# Pairing strands with a Flavobacterium sugar phosphate isomerase/epimerase

An exposed β-strand offers hydrogen bonds to any partner that can line up with it, but the partner must also suit the side chains alongside. On this target, a Flavobacterium protein of the sugar phosphate isomerase/epimerase family, those ranged from acidic to greasy and aromatic. The binder was a 65-residue miniprotein with three strands and a helix.

Target sequence: MVSRRNFIINTSIAAATVCLIPSFAFASNKKTIGLQLYTLRDELPKDVKGTLEKVALAGYTEVELYGFSIKDKFWGLSPQEIKKLLDANGLKAVSGHYGLGTYLSDGNTTELEAAIKAAKILKSEYITVPWLDESLRKSADDYKKIASLLNKAGEMCKEASLKLAYHNHDFEFKKYGDITGYEILLKETDKKLVSFEMDLYWMAYSKIDPIQLFKQNQGRFTM

Starting binder: QNKYRVRFSFYDPELDLESWISYEVDSDKEVEAFIREFLKLFKQNEKNKKSGKYIKISLKIKLLN

Here is the predicted structure of the unmutated complex.
């Protein structure tokens, strides 16, 4: 009998594979498929091992973790225990959503340091900043403060042989005078410390020309 | 030559489910082709937003070198 968890996992792979892949998407021939494990948040804490086995059986090879904290770890399991389960199933934790909100709010590094340590154990490539709380982005000066904090977090990640990535939404394209928040972040972060993951859904939603923005930022080695 | 990771992400808001397919791409020209195809999908998908079933499609691009 296929459980609701199994049905959701299998249906999502089928929908993504059949309905949404343009023919040119096979040009490189090398592809991986991944799942954000928050999708399975109702099942994962009840049976981490069994849930991860089903994710692998459904054909996923990458996962994104969620919910790490110093207190709760990953659903009660240490990063080492999670790494062992992922390896047994041929799964790679390519990234994780870590609690950088407190760091971005007040500069406290306690949770960021724990996240870096966990990401190292998991052999992740990136720690990704996926969101800025609205209270942190009320002005150009706020974005300058965020850029400074991203540079500091980037240095901490670099010392641990990890990369820090910033992932945009739509709100970065709001202007403060003649400059957007996104432009401030690009200008004021060090390209050796902070990588940018361009999210073109939000750029198109914001009526930004993604081709021109890509050409302007393709190397971050402009000039 | 720049190297990129290009990811099509799929989000089902009814299931709060996010999955993706990733490619490694060694050509700026090829990345631009991915962007143009994404923009076609974006237009089509946004027209279907009110028809009941909606999967949010994004393209994410990250320089690797």
């Amino acid at each position: 009998m296929v459980s609701r968890r199994n049905f959701i996992i299998n249906t999502s792979i089928a929908a993504a594979t059949v309905c949404l892949i343009p023919s040119f998407a096979f040009a490189s021939n090398k592809k991986t498929i991944g799942l954000q494990l928050y999708t399975l948040r109702d099942e994962l804490p009840k049976d981490v091992k069994g849930t991860l086995e089903k994710v692998a059986l459904a054909g996923y090879t990458e996962v994104e973790l969620y919910g790490f904290s110093i207190k709760d770890k990953f659903w009660g399991l240490s990063p080492q225990e999670i790494k062992k389960l992922l390896d047994a199933n041929g799964l790679k934790a390519v990234s994780g959503h870590y609690g950088l909100g407190t760091y971005l709010s007040d500069g406290n590094t306690t949770e960021l340091e724990a996240a870096i340590k966990a990401a190292k154990i998991l052999k992740s490539e990136y720690i990704t900043v996926p969101w800025l709380d609205e209270s942190l982005r009320k002005s150009a000066d706020d974005y300058k403060k965020i850029a400074s904090l991203l540079n500091k977090a980037g240095e901490m990640c670099k010392e641990a042989s990890l990369k820090l990535a910033y992932h945009n939404h739509d709100f970065e394209f709001k202007k403060y005078g003649d400059i957007t928040g996104y432009e401030i972040l690009l200008k004021e972060t060090d390209k050796k410390l902070v990588s940018f993951e361009m999210d073109l859904y939000w750029m198109a939603y914001s009526k930004i020309d993604p081709i021109q923005l890509f050409k302007q930022n393709q190397g971050r080695f402009t000039m | 030559q720049n190297k990129y990771r290009v990811r099509f992400s799929f989000y089902d808001p009814e299931l709060d489910l996010e999955s993706w397919i990733s490619y490694e791409v060694d050509s700026d020209k090829e990345v631009e082709a991915f962007i143009r195809e994404f923009l076609k999908l974006f237009k089509q998908n946004e027209k279907n937003k009110k028809s009941g079933k909606y999967i949010k499609i994004s393209l994410k691009i990250k320089l690797l070198n």

Structures and outcomes alike were computed, not measured, with each change judged by how favorable the predicted interface looked.

## The helix and third strand

The first candidate, E37Q, ranked level with the start and was not kept. The binder's helical Glu37 had made no steady contact, whereas the neutral glutamine lay against the target's Phe24, to no evident benefit.

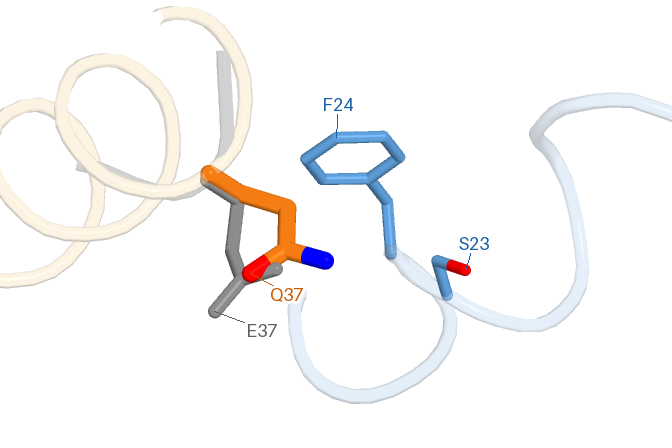
E37Q beside the target's Ser23 and Phe24, with the old side chain gray, the new one orange and target residues blue. Each close-up shows one of several predicted models, with close polar atoms joined by dashes; the text follows the consensus of the predictions, so the two can differ.

Combining E37Q with K60N and L63I gave a candidate that ranked higher and became the running best. Gln37 only grazed the target. On the third strand, Asn60 kept the lysine's contacts with the target's Glu197 and Asp199 but left His167, while Ile63 settled against Phe221, which leucine had merely brushed. The binder's Tyr4 also gained a hydrogen bond to the target's Gln218. Since E37Q alone had been neutral, the strand changes probably mattered, though their shares could not be separated.

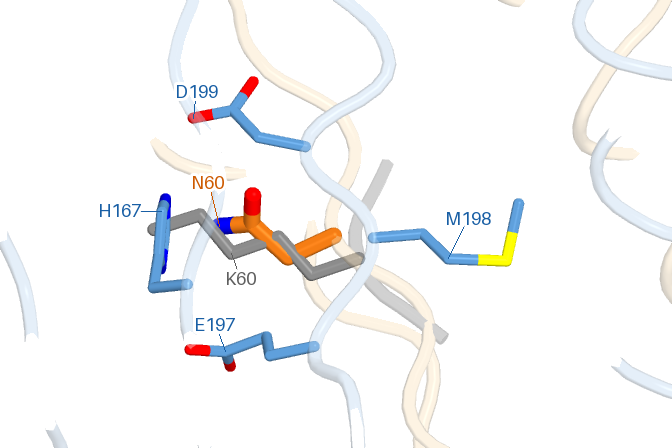
K60N with the target's His167, Glu197, Met198 and Asp199.

F42L ranked lower than this running best. The helix's Phe42 had spanned the target's Tyr201, Ala204 and Tyr205, but leucine reached only Tyr201. The patch apparently needed the broader surface of a ring.

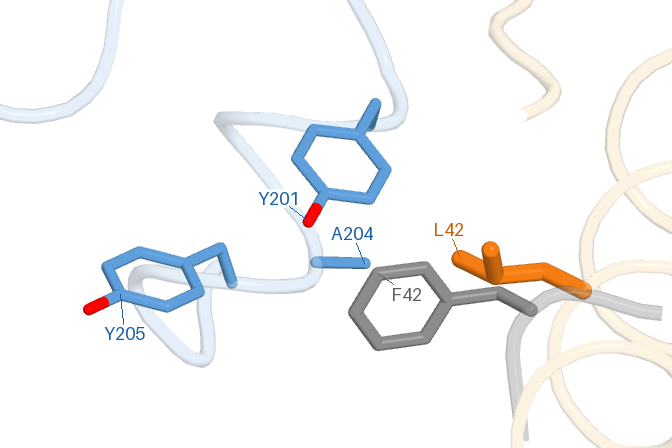
F42L with the target's Tyr201, Ala204 and Tyr205.

## The second strand and its surroundings

A candidate carrying Y4F, E18R and N65L also ranked lower. Phe4 still rested on the target's Phe214 but lacked the hydroxyl that had bonded to Gln218. Arg18 preserved the glutamate's backbone hydrogen bonds to the target's Gln36 and Thr39, and the terminal Leu65 found Met223. The missing hydroxyl was a plausible cost, but no change was isolated.

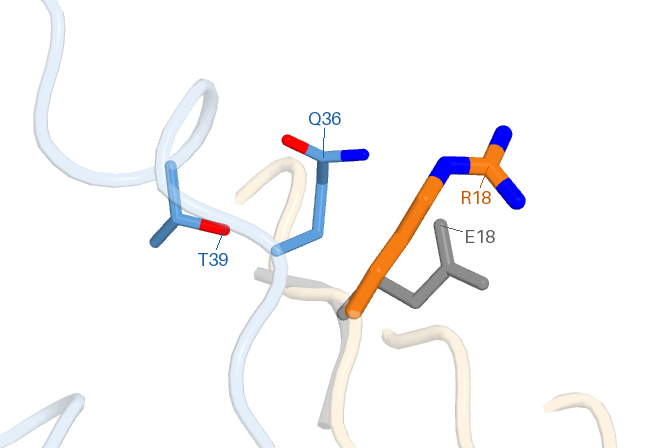
E18R with the target's Gln36 and Thr39.

Together, S19A, R36F and L41Y left the ranking essentially unchanged and were set aside. Ala19 sat against the target's Tyr60, which serine had only skimmed. On the helix, Tyr41 reached the target's Leu20 where leucine had found no steady partner, while Phe36 lost the arginine's faint contact with Ile211. The extra nonpolar contact brought no net gain.

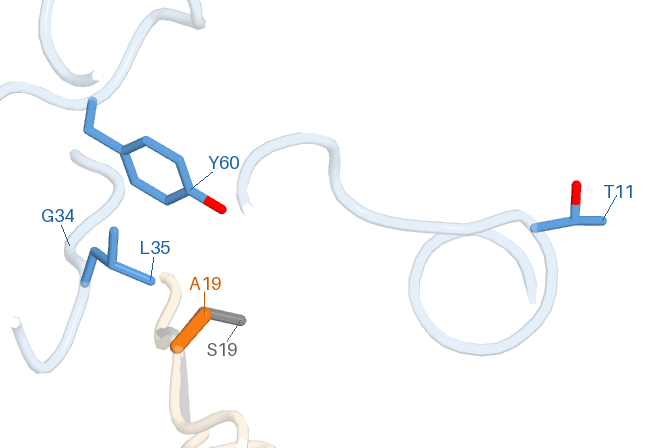
S19A with the target's Thr11, Gly34, Leu35 and Tyr60.

With D16L, I55F and S58N, the design ranked lower. The second strand's Asp16 had formed a salt bridge with the target's Arg41; leucine offered it only a backbone hydrogen bond and leaned on Tyr38. Loop position 55 stayed out of contact, while Asn58 improved on serine's light touch with hydrogen bonds to the target's Asp199 and the backbone of Leu200 and Tyr201. Losing the charge pair may have outweighed those gains.

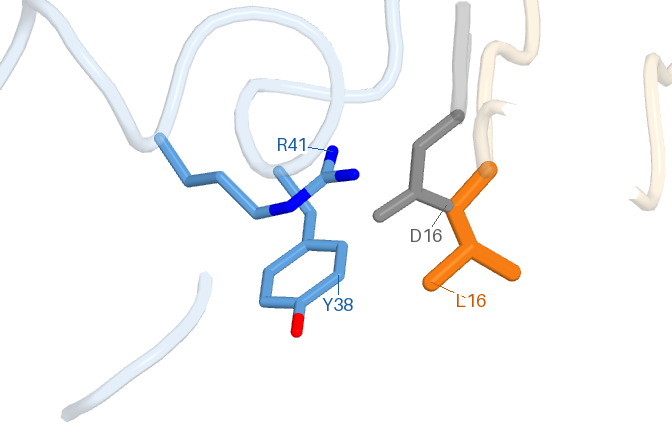
D16L with the target's Tyr38 and Arg41.

## Around the target's Leu200 and Tyr201

The conservative change I35L ranked lower. Both isomers touched the target's Leu200, Ile211 and Phe214 from the helix, so their partners did not explain the result. Moving the branch point may have disturbed the fit, as the binder's Glu32 lost contact with Ile211 and its Tyr4 lost the bond to Gln218.

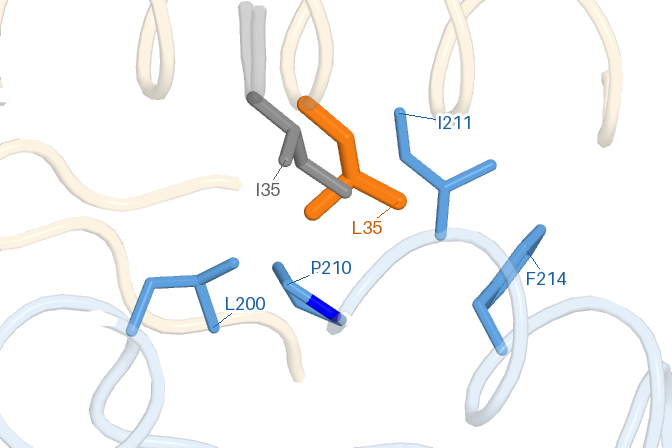
I35L with the target's Leu200, Pro210, Ile211 and Phe214.

K56T ranked far lower. Lysine and threonine both lay against the target's Tyr201 from the third strand, and the Tyr4 bond again disappeared. The contacts hardly accounted for so large a fall, but threonine lacked the length and positive charge that can favor lysine beside an aromatic ring.

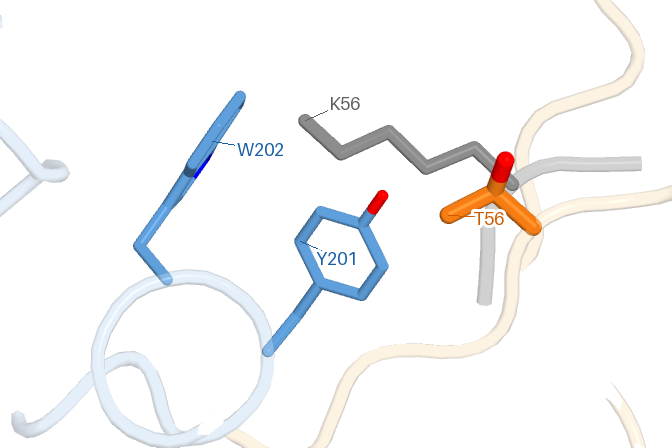
K56T with the target's Tyr201 and Trp202.

Y4F, K53S and L59E together ranked lower. The third strand's Leu59 had packed against the target's Leu200 and paired with its backbone. Glu59 did neither, and the binder shifted on the target. Phe4 lost its contacts with the target's Phe214 and Gln218, while loop position 53 remained free. A charge at a greasy contact was the likeliest cause, although it was never tested alone.

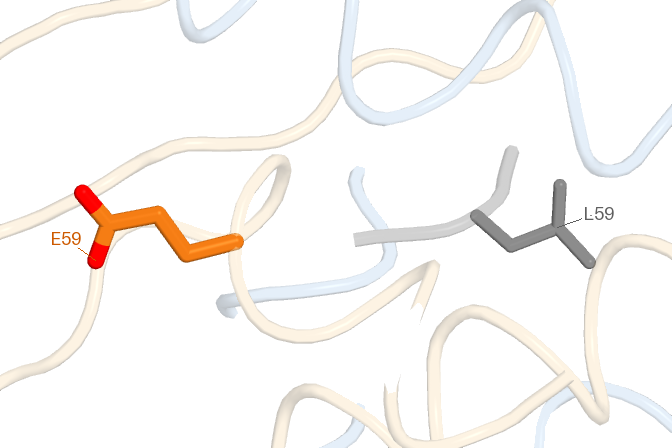
L59E, with the old binder laid onto the new pose and no target residue close enough to draw.

K56R ranked higher and became the running best. Arginine retained the lysine's contact with the target's Tyr201, and the nearby binder residue Ser58 gained hydrogen bonds to Asp199 and the Tyr201 backbone. Taken with the threonine result, this suggested a preference for a long, positive side chain, with arginine's flat guanidinium group perhaps best suited to the ring.

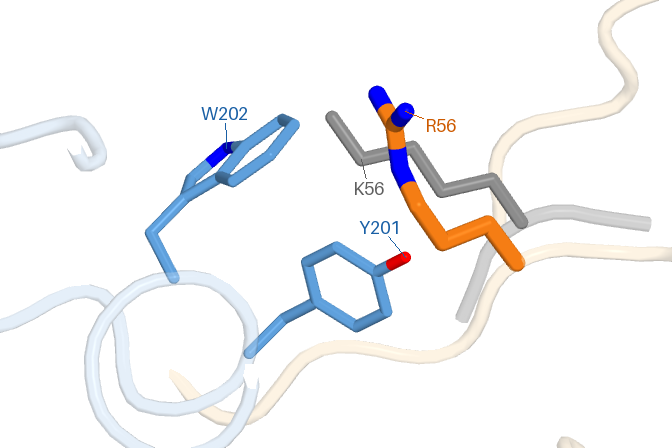
K56R with the target's Tyr201 and Trp202.

Next came L39W, which ranked lower. Tryptophan kept the helical leucine's contact with the target's Pro210 and added Ala204, but the bond between the binder's Tyr4 and the target's Gln218 was lost. The bulky indole may have nudged the binder out of its best fit.

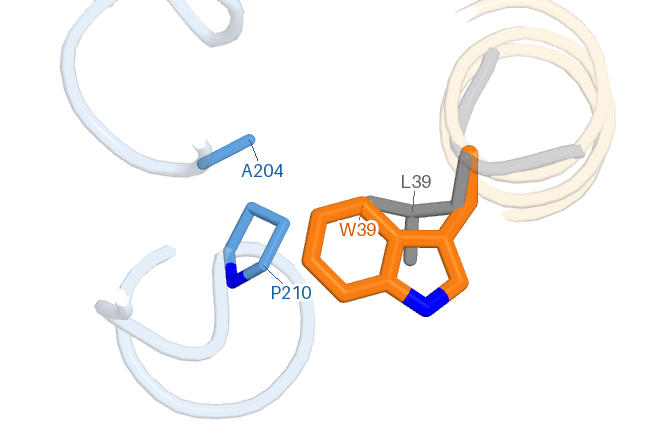
L39W with the target's Ala204 and Pro210.

## The rim near the target's Phe221 and Phe26

The candidate I63K tied with the running best and was not adopted. In the running best's model, Ile63 only brushed the target, including Asn217 and Gln218; lysine rested against Phe221. This end of the third strand evidently tolerated a charge, probably because the tip could remain in water.

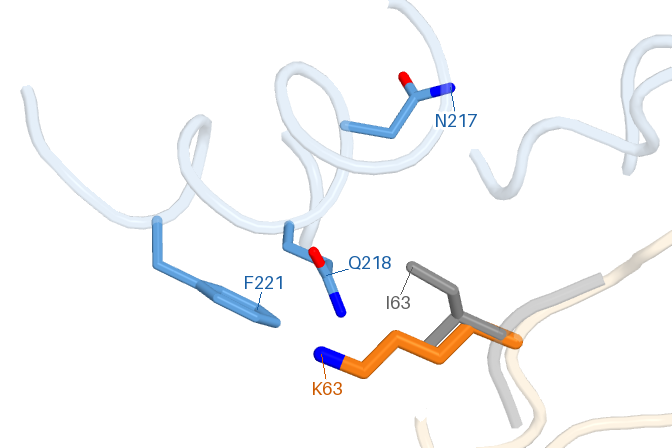
I63K with the target's Asn217, Gln218 and Phe221.

F8M ranked lower. On the first strand, Phe8 had pressed against the target's Ile21, whereas methionine held no steady contact. A rigid ring seemed to fill this space better than a flexible chain.

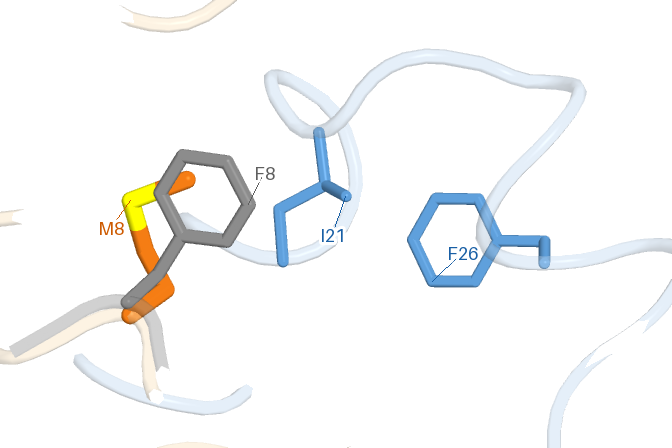
F8M with the target's Ile21 and Phe26.

The combination of N2Q, R5V and E30T ranked lower as well. Position 2 stayed marginal, and the helix's Thr30 met the target's Phe26 where glutamate had only grazed Ala25 and Asn29. Val5, on the first strand, gave up the arginine's salt bridge to the target's Glu125. That loss was a reasonable suspect, though hydrogen bonds from the binder's Tyr4 and Ser58 vanished too.

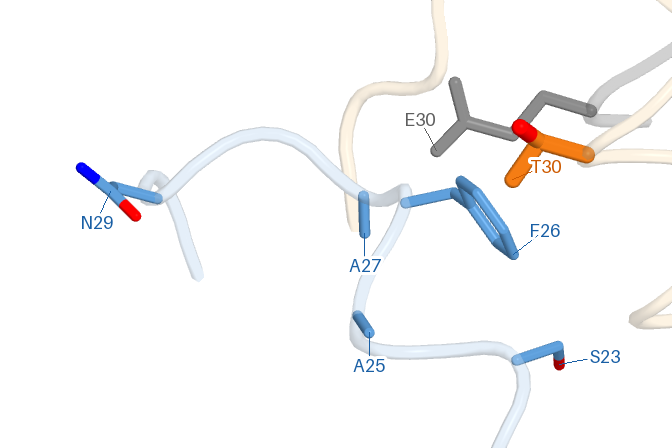
E30T with the target's Ser23, Ala25, Phe26, Ala27 and Asn29.

F34L ranked higher and was kept. The helix's Phe34 had lain against the target's Phe26, while leucine contacted Ser23 instead. The binder's Phe8, Phe10 and Ile21 gained contacts with the target's Val18, Ala14 and Phe24, respectively, although two hydrogen bonds elsewhere were lost. The smaller side chain may have let this hydrophobic stretch of the target settle more closely.

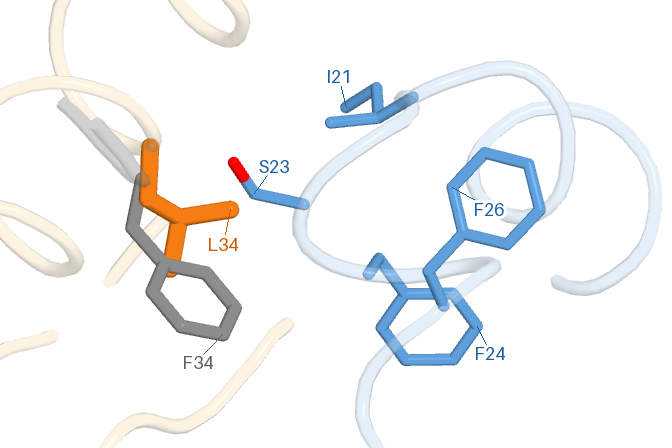
F34L with the target's Ile21, Ser23, Phe24 and Phe26.

## The interface as a whole

That last candidate was the best overall. Carrying F34L, E37Q, K56R, K60N and L63I, it ranked far higher than the start and had a confidently predicted interface.

Final binder: QNKYRVRFSFYDPELDLESWISYEVDSDKEVEALIRQFLKLFKQNEKNKKSGKYIRISLNIKILN

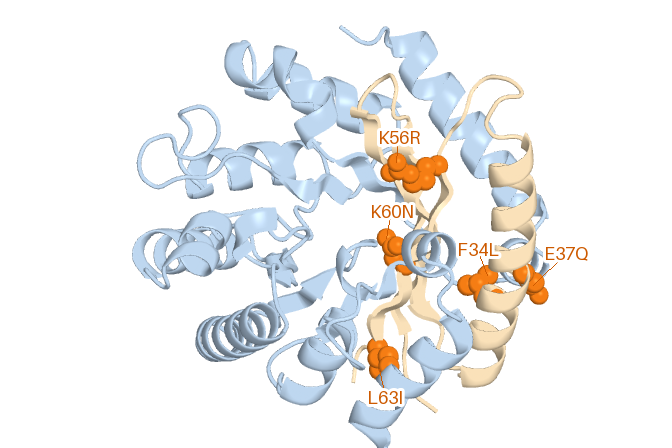
The final complex, with the target pale blue, the binder pale orange and side chains that differ from the start as orange spheres.

The predictions favored a binder anchored by backbone pairing on two fronts: its Glu18, Trp20 and Ser22 with the target's Gln36, Gly34 and Thr32, and its Leu59 and Ile61 with the target's Leu200 and Met198.

Around that frame, they favored a long, positive side chain at binder position 56, preferably arginine, and an aromatic ring at 42, both against the target's Tyr201. The binder's nonpolar contacts were best served by phenylalanine at 8, isoleucine at 35 and leucine at 34 and 39, while position 63 was permissive. Evidence from combined changes, and therefore less certain, supported the binder's Tyr4, Arg5, Asp16 and Leu59.

The changes to avoid were shortening residue 56, removing the rings at 8 or 42, enlarging 39 and, probably, placing a charge at 59 or giving up a salt bridge. Added contact alone did not ensure a higher rank; the shape of each side chain appeared to matter more.